Designing a minibinder against a gene transfer agent protein

The binder covers a patch on a gene transfer agent protein from Alphaproteobacteria, where a positively charged stretch running from a loop into a helix lies beside a strand and an aspartate-bearing loop. All structures and outcomes here are computed predictions, and real binding may differ.

Target sequence, possibly one domain of the protein: MSASAALQKAVHDALVADAGVGALVGDRIYDGAPSTAVFPYLEFGPSDFVPDIAECVTTRIETLQIDCWARNQGRKRICAEIVDAVHAALHQRDLTLSAPYRVLWIEATGRTTPDPDGITWHGIVTVEAEVQTHGAGA

Starting binder, 91 residues: GKLYEANVTEVIELDPKNNNYLIKFDVELDGEVYDGELWTFDYEGKLIAMIDIDVPGEDFVVDSYDEDENIARILDDDDNVIELKLTSELN

Predicted starting complex, target first:
């Protein structure tokens, strides 16, 4: 499992476990949402990484986007609440990653923007985390 | 509905070929100044708008947009009508 995959799995597990997120989207948290997805839902978006090599430690700065999709006749509130819930579930939280990976720090930012269909709001939560590989040799 | 003058602070071209602009503004409501954003775009052959005004506890929706007068007719959570006159032209 890669560092990116380990981070996405840990983020997914944290969102599934979070009561605030669950109250808003249920278990509708997708990696590739089906065409029949019921609003509101979360979907994993783009991810990337850059190396952040300290002496004797192998680390990467991972970026992972979470898309929040909501419809309430063009009103923003539901989308904003979902973004806030996702942010609260992830920002500066202790996540457990699959071995050999460990998160050193995690930060989340959020924003909302309307979709050009006149009824959908798109929430965007960007997660940034430094992921260390345990037992990586110097 | 009451007409308020909204002071346009920035216009961002998101996709001008489809009349898609982001208009940033501020507006005074009940003695307080709030920041807002209005998106325009073409939808089903009409110019429409979506709005966000940063008023705590309120959620707004655009009912109609008059592009000739630059007036957005918006509804609050109770469907009360508010009209916003944007002080700059939209493209």
């Amino acid at each position: 499992m890669s560092a990116s995959a380990a981070l996405q799995k840990a983020v997914h597990d944290a969102l599934v476990a979070d009561a605030g997120v669950g109250a808003l989207v249920g278990d509708r948290i997708y990696d590739g949402a089906p065409s029949t997805a019921v609003f509101p839902y979360l979907e994993f978006g783009p991810s990337d990484f850059v190396p952040d090599i300290a002496e004797c430690v192998t680390t990467r700065i991972e970026t992972l986007q979470i898309d929040c999709w909501a419809r309430n006749q063009g009103r923003k509130r539901i989308c904003a609440e979902i973004v806030d819930a996702v942010h609260a579930a992830l920002h500066q939280r202790d996540l457990t990653l699959s071995a050999p990976y460990r998160v050193l720090w995690i930060e989340a930012t959020g924003r909302t923007t309307p979709d050009p269909d006149g009824i959908t709001w798109h929430g965007i939560v960007t997660v940034e985390a430094e992921v260390q590989t345990h037992g990586a040799g110097a | 509905g009451k007409l308020y003058e909204a002071n346009v602070t920035e216009v961002i071209e998101l996709d001008p070929k489809n009349n898609n602009y982001l208009i940033k503004f501020d507006v005074e409501l009940d003695g307080e100044v709030y920041d807002g954003e209005l998106w325009t775009f073409d939808y089903e052959g009409k110019l429409i708008a979506m709005i966000d005004i940063d008023v705590p506890g309120e959620d707004f929706v655009v009912d109609s947009y008059d592009e000739d007068e630059n007036i957005a007719r918006i509804l609050d959570d109770d469907d009360n009508v508010i009209e916003l006159k944007l002080t700059s032209e939209l493209n």

Each round changes one binder residue in the best design so far, and a change is carried forward only where stated.

1. Leucine goes in place of Phe41, a strand residue resting against the target's Pro116. Is the variant a stronger binder than the starting design, or a weaker one? Prediction: weaker. No reliable binding arrangement emerges. Aromatic rings stack well on proline, and leucine probably cannot supply that flat face.

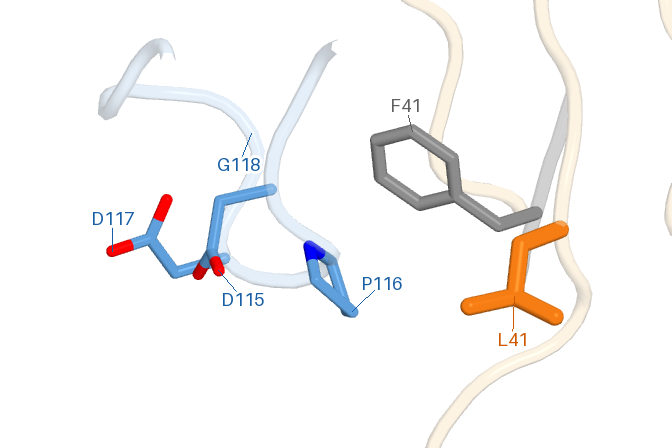
Leucine (orange) in place of Phe41 (gray), near target residues Asp115 to Gly118 (blue). Here and below, any dashes link polar atoms that lie close in one sampled model; the description keeps to bonds found in a majority of the models.

2. Leucine goes in place of Phe60, a loop residue that only grazes the target's Arg75. Does this raise, lower or preserve binding? Prediction: it lowers it. The binder's placement becomes uncertain. So faint a contact hardly explains the loss, though the ring may support its own loop.

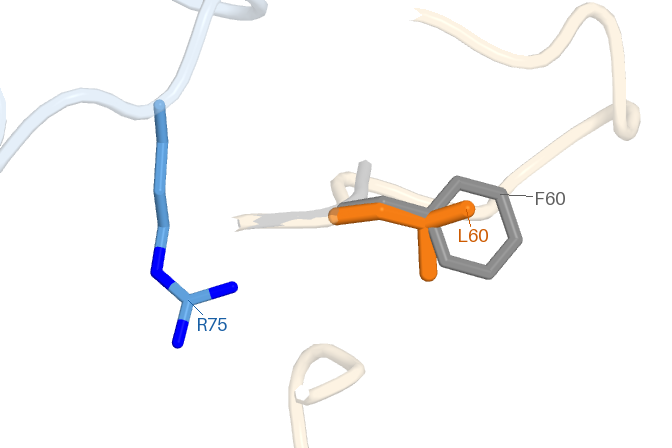
Leucine in place of Phe60, near target Arg75.

3. Threonine goes in place of loop residue Asp59. The aspartate lies against the target's Arg75 and Arg77, hydrogen-bonds to the backbone of Lys76 and Arg77, and bonds to Arg75 through its own backbone. Is the binder improved? Prediction: it appears not; binding worsens. The complex is no longer modelled with confidence. A carboxylate suits the exposed backbone NH groups at a helix's start, and neutral threonine probably substitutes poorly.

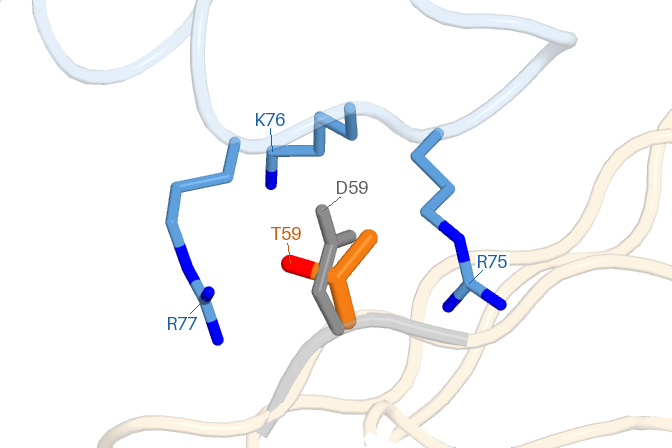
Threonine in place of Asp59, overlaid on the earlier design's pose, with target Arg75, Lys76 and Arg77.

4. Leucine goes in place of Asp52, a strand residue forming a salt bridge with the target's Lys76. Would this be expected to raise or lower binding? Prediction: lower it, most likely. No dependable pose is found, plausibly because leucine leaves the lysine's charge without its partner.

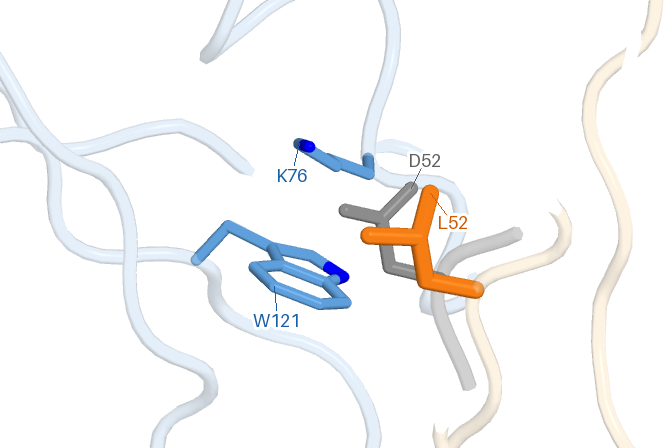
Leucine in place of Asp52, near target Lys76 and Trp121.

5. Phenylalanine goes in place of Glu58, a loop residue brushing the target's Arg77. Is the variant stronger or weaker than the best design so far? Prediction: neither; it binds about equally. The ring also just brushes Arg77, suggesting that this position is too peripheral for its charge to matter much.

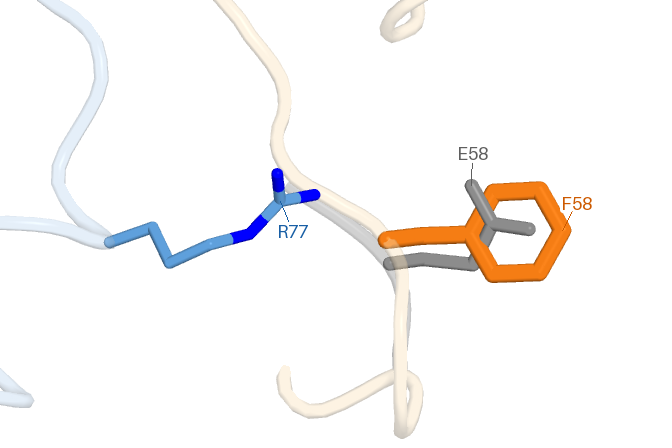
Phenylalanine in place of Glu58, near target Arg77.

6. Leucine goes in place of Met50, a strand residue nestled against the target's Gly74, Pro114, Gly118 and Trp121. Is binding raised, lowered or preserved? Prediction: it is lowered sharply. The binder has no convincing position on the target. Branched leucine may be unable to fit where flexible methionine can bend.

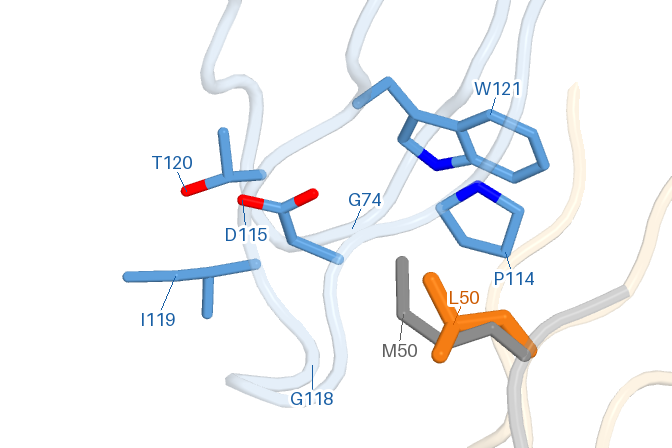
Leucine in place of Met50, with target residues including Gly74, Pro114, Gly118 and Trp121.

7. Threonine goes in place of Ile48, a strand residue in glancing contact with the target's Gly118. Does this improve the binder? Prediction: it appears so, and the change is kept. Thr48 hydrogen-bonds to the backbone of the target's Pro116, and the binder's Tyr43 now also meets that proline. The hydroxyl probably satisfies an exposed carbonyl, which isoleucine cannot do.

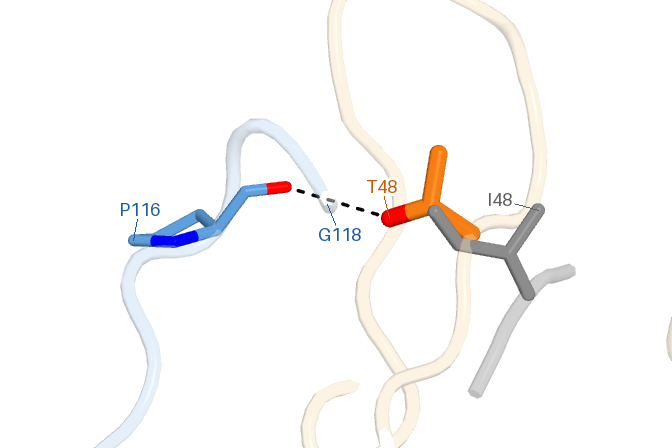
Threonine in place of Ile48, near target Pro116 and Gly118.

8. Proline goes in place of Lys17, a loop residue with no lasting target contact. Should binding rise or fall? Prediction: neither; it likely stays about the same. Proline also stays clear of the target, and the loop seems to tolerate its rigidity.

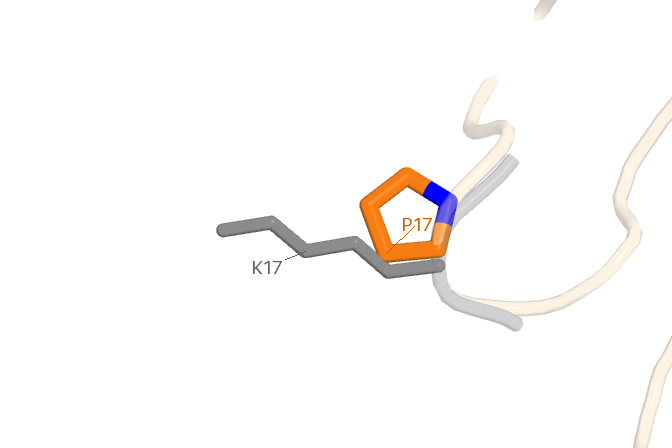
Proline in place of Lys17, with no target residue close enough to draw.

9. Leucine goes in place of Trp39, a strand residue lying against the target's Pro114 and Trp121. Does this make a stronger binder or a weaker one? Prediction: a much weaker one. How the proteins meet becomes unclear. Leucine is probably too small to cover both target rings as tryptophan's broad face does.

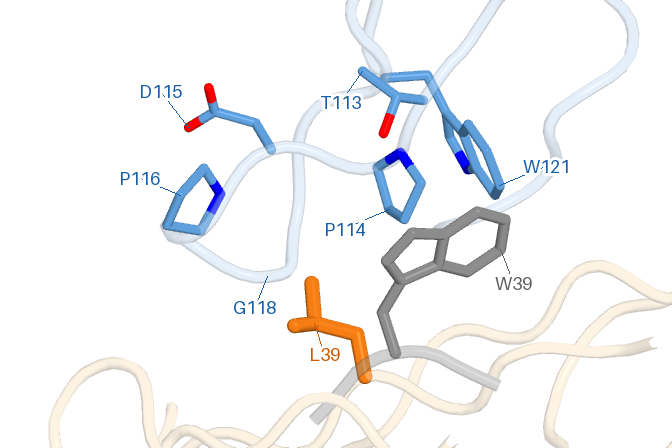
Leucine in place of Trp39, with target residues including Pro114 and Trp121.

10. Arginine goes in place of Phe41, which now spans the target's Pro114, Asp115 and Pro116. Does this raise, lower or preserve binding? Prediction: it lowers it. Arg41 touches only Pro116 and forms no salt bridge with Asp115. Covering this stretch seems to matter more than offering an opposite charge.

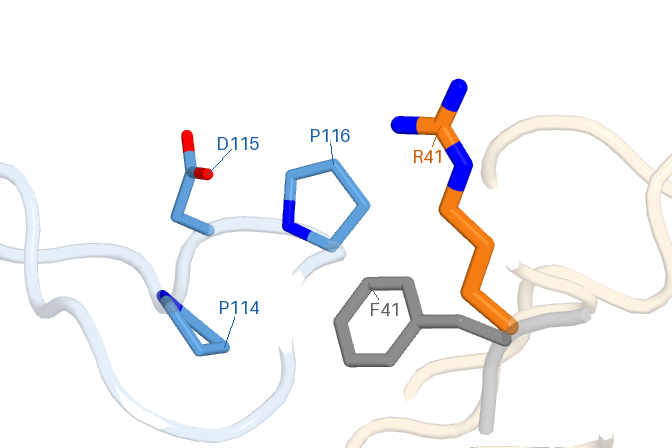
Arginine in place of Phe41, with target Pro114, Asp115 and Pro116.

11. Glutamate goes in place of Asp52, the salt-bridge partner of the target's Lys76. Is the binder improved? Prediction: it appears not; little changes. Glu52 keeps both the contact and the salt bridge. Taken with round 4, this suggests that negative charge matters here more than length.

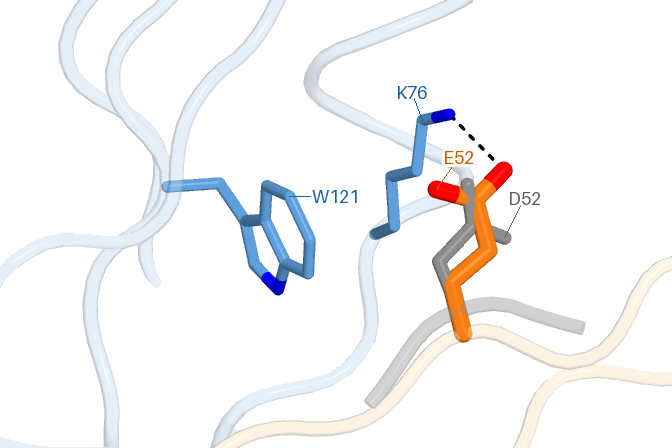
Glutamate in place of Asp52, near target Lys76 and Trp121.

12. Alanine goes in place of Met50, now touching the target's Gly74, Pro114, Gly118, Ile119 and Trp121. Would binding be expected to rise or fall? Prediction: rise, most likely, and the change is carried forward. Ala50 touches only Pro114, so added contact is not the explanation. The space may be cramped, with leucine fitting badly, methionine adapting and alanine relieving the crowding.

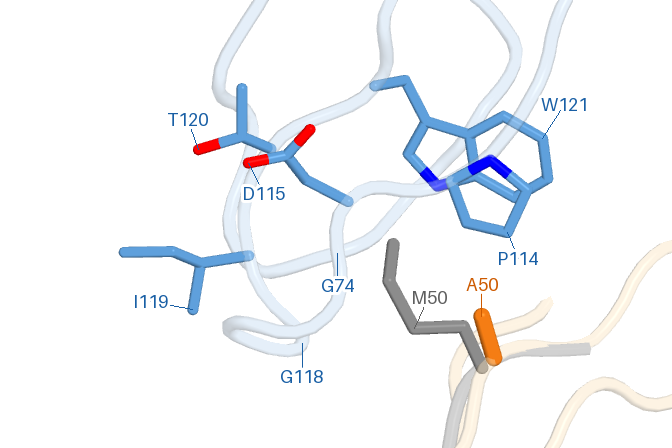
Alanine in place of Met50, with target residues including Gly74, Pro114, Gly118 and Trp121.

13. Methionine goes in place of Asp59, which is hydrogen-bonded along the target's Arg75, Lys76 and Arg77. Is the variant stronger or weaker than the best design so far? Prediction: far weaker. No trustworthy arrangement of the pair remains. Like threonine, methionine lacks the carboxylate that probably anchors this loop to the target's backbone.

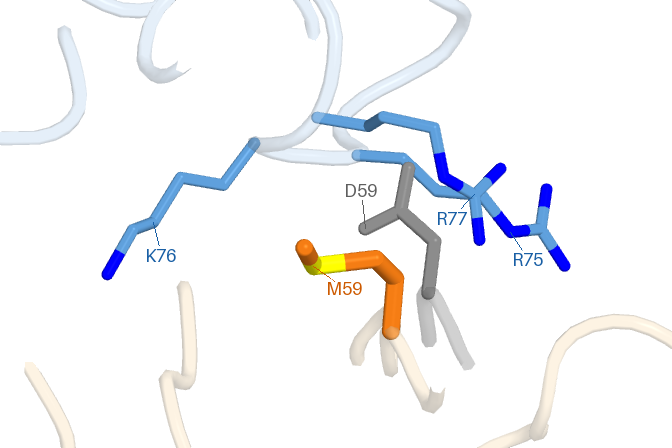
Methionine in place of Asp59, with target Arg75, Lys76 and Arg77.

14. Alanine goes in place of Val61, a strand residue set against the target's Gly74 and Arg75. Is binding raised, lowered or preserved? Prediction: it is raised, and the change is kept. Ala61 retains only the Arg75 contact, and the binder's Asp77 loses its salt bridge to that arginine. These losses do not explain the gain, although a smaller side chain may seat more easily.

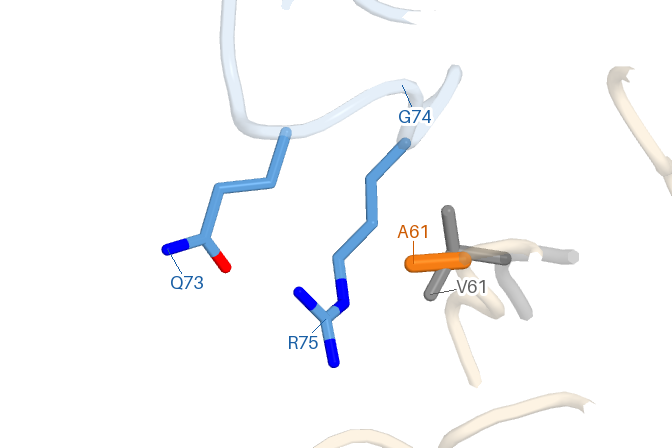
Alanine in place of Val61, with target Gln73, Gly74 and Arg75.

15. Methionine goes in place of Phe41, whose ring lies along the target's Pro114, Asp115 and Pro116. Does this improve the binder? Prediction: it appears not; binding worsens. Met41 reaches only Pro116. With leucine and arginine also faring worse, the flat ring appears to count for more than hydrophobicity or reach alone.

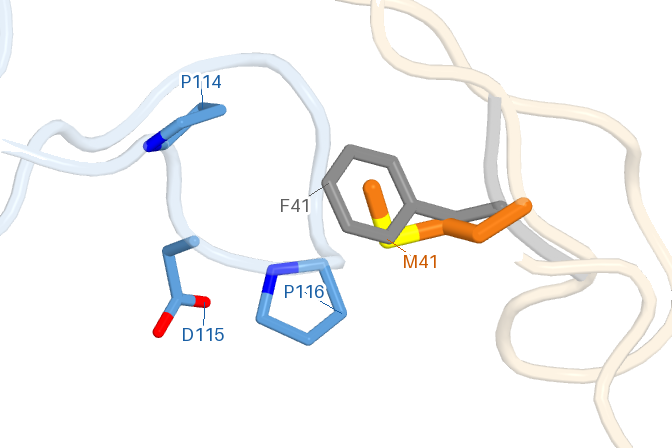
Methionine in place of Phe41, with target Pro114, Asp115 and Pro116.

16. Aspartate goes in place of Asn7, a strand residue with no persistent target contact. Should binding rise or fall? Prediction: neither; it is likely about unchanged. Asp7 also stays off the target, probably too distant for its charge to help. The binder's Asp59 loses its backbone hydrogen bond to the target's Arg75, without evident cost.

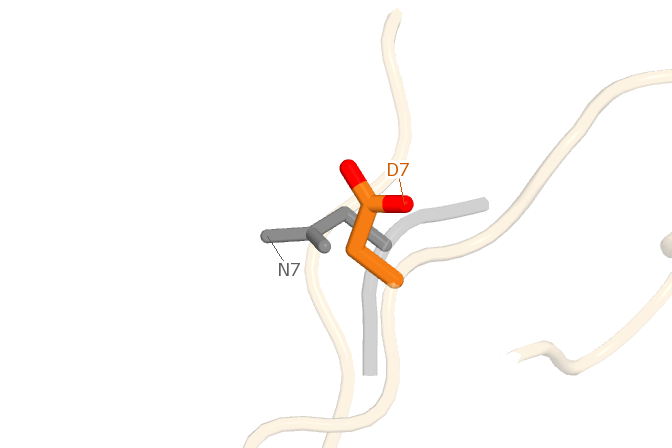
Aspartate in place of Asn7, with no target residue close enough to draw.

The best design overall comes from round 14 and carries threonine in place of Ile48, alanine in place of Met50 and alanine in place of Val61. It is predicted to bind far better than the starting design, with a confidently modelled interface.

Final binder: GKLYEANVTEVIELDPKNNNYLIKFDVELDGEVYDGELWTFDYEGKLTAAIDIDVPGEDFAVDSYDEDENIARILDDDDNVIELKLTSELN

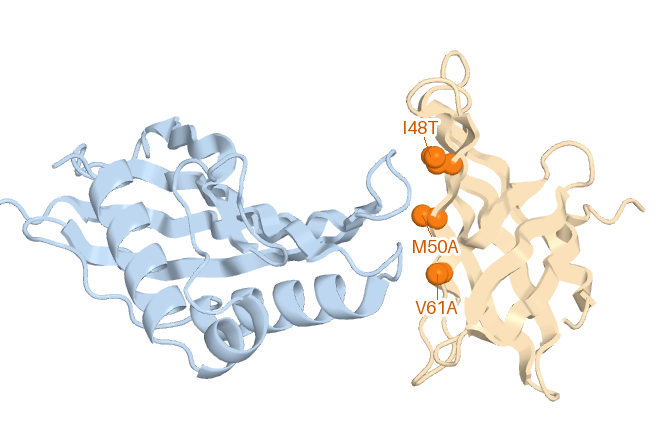
The final complex, with the target pale blue, the binder pale orange and side chains that differ from the start as orange spheres.

Against this target, the predictions favor aromatic rings over the proline-bearing surface: the binder's Trp39 on the target's Pro114 and Trp121, and its Phe41 along Pro114 to Pro116. They favor threonine at binder position 48, bonding to the backbone of the target's Pro116, and small alanines at 50 and 61, facing the target's Pro114 and Arg75.

At the positively charged stretch, they favor acidic side chains: aspartate at binder position 59 for the backbone of the target's Lys76 and Arg77, and aspartate or glutamate at 52 for the charge of Lys76. The binder's Tyr43, Asp76, Asp77 and Asp79 also make contacts but remain untested, while positions 7, 17 and 58 tolerate the changes tried. The predictions argue against giving up the rings at binder positions 39, 41 and 60, removing the charge at 52 or 59, and putting leucine at 50.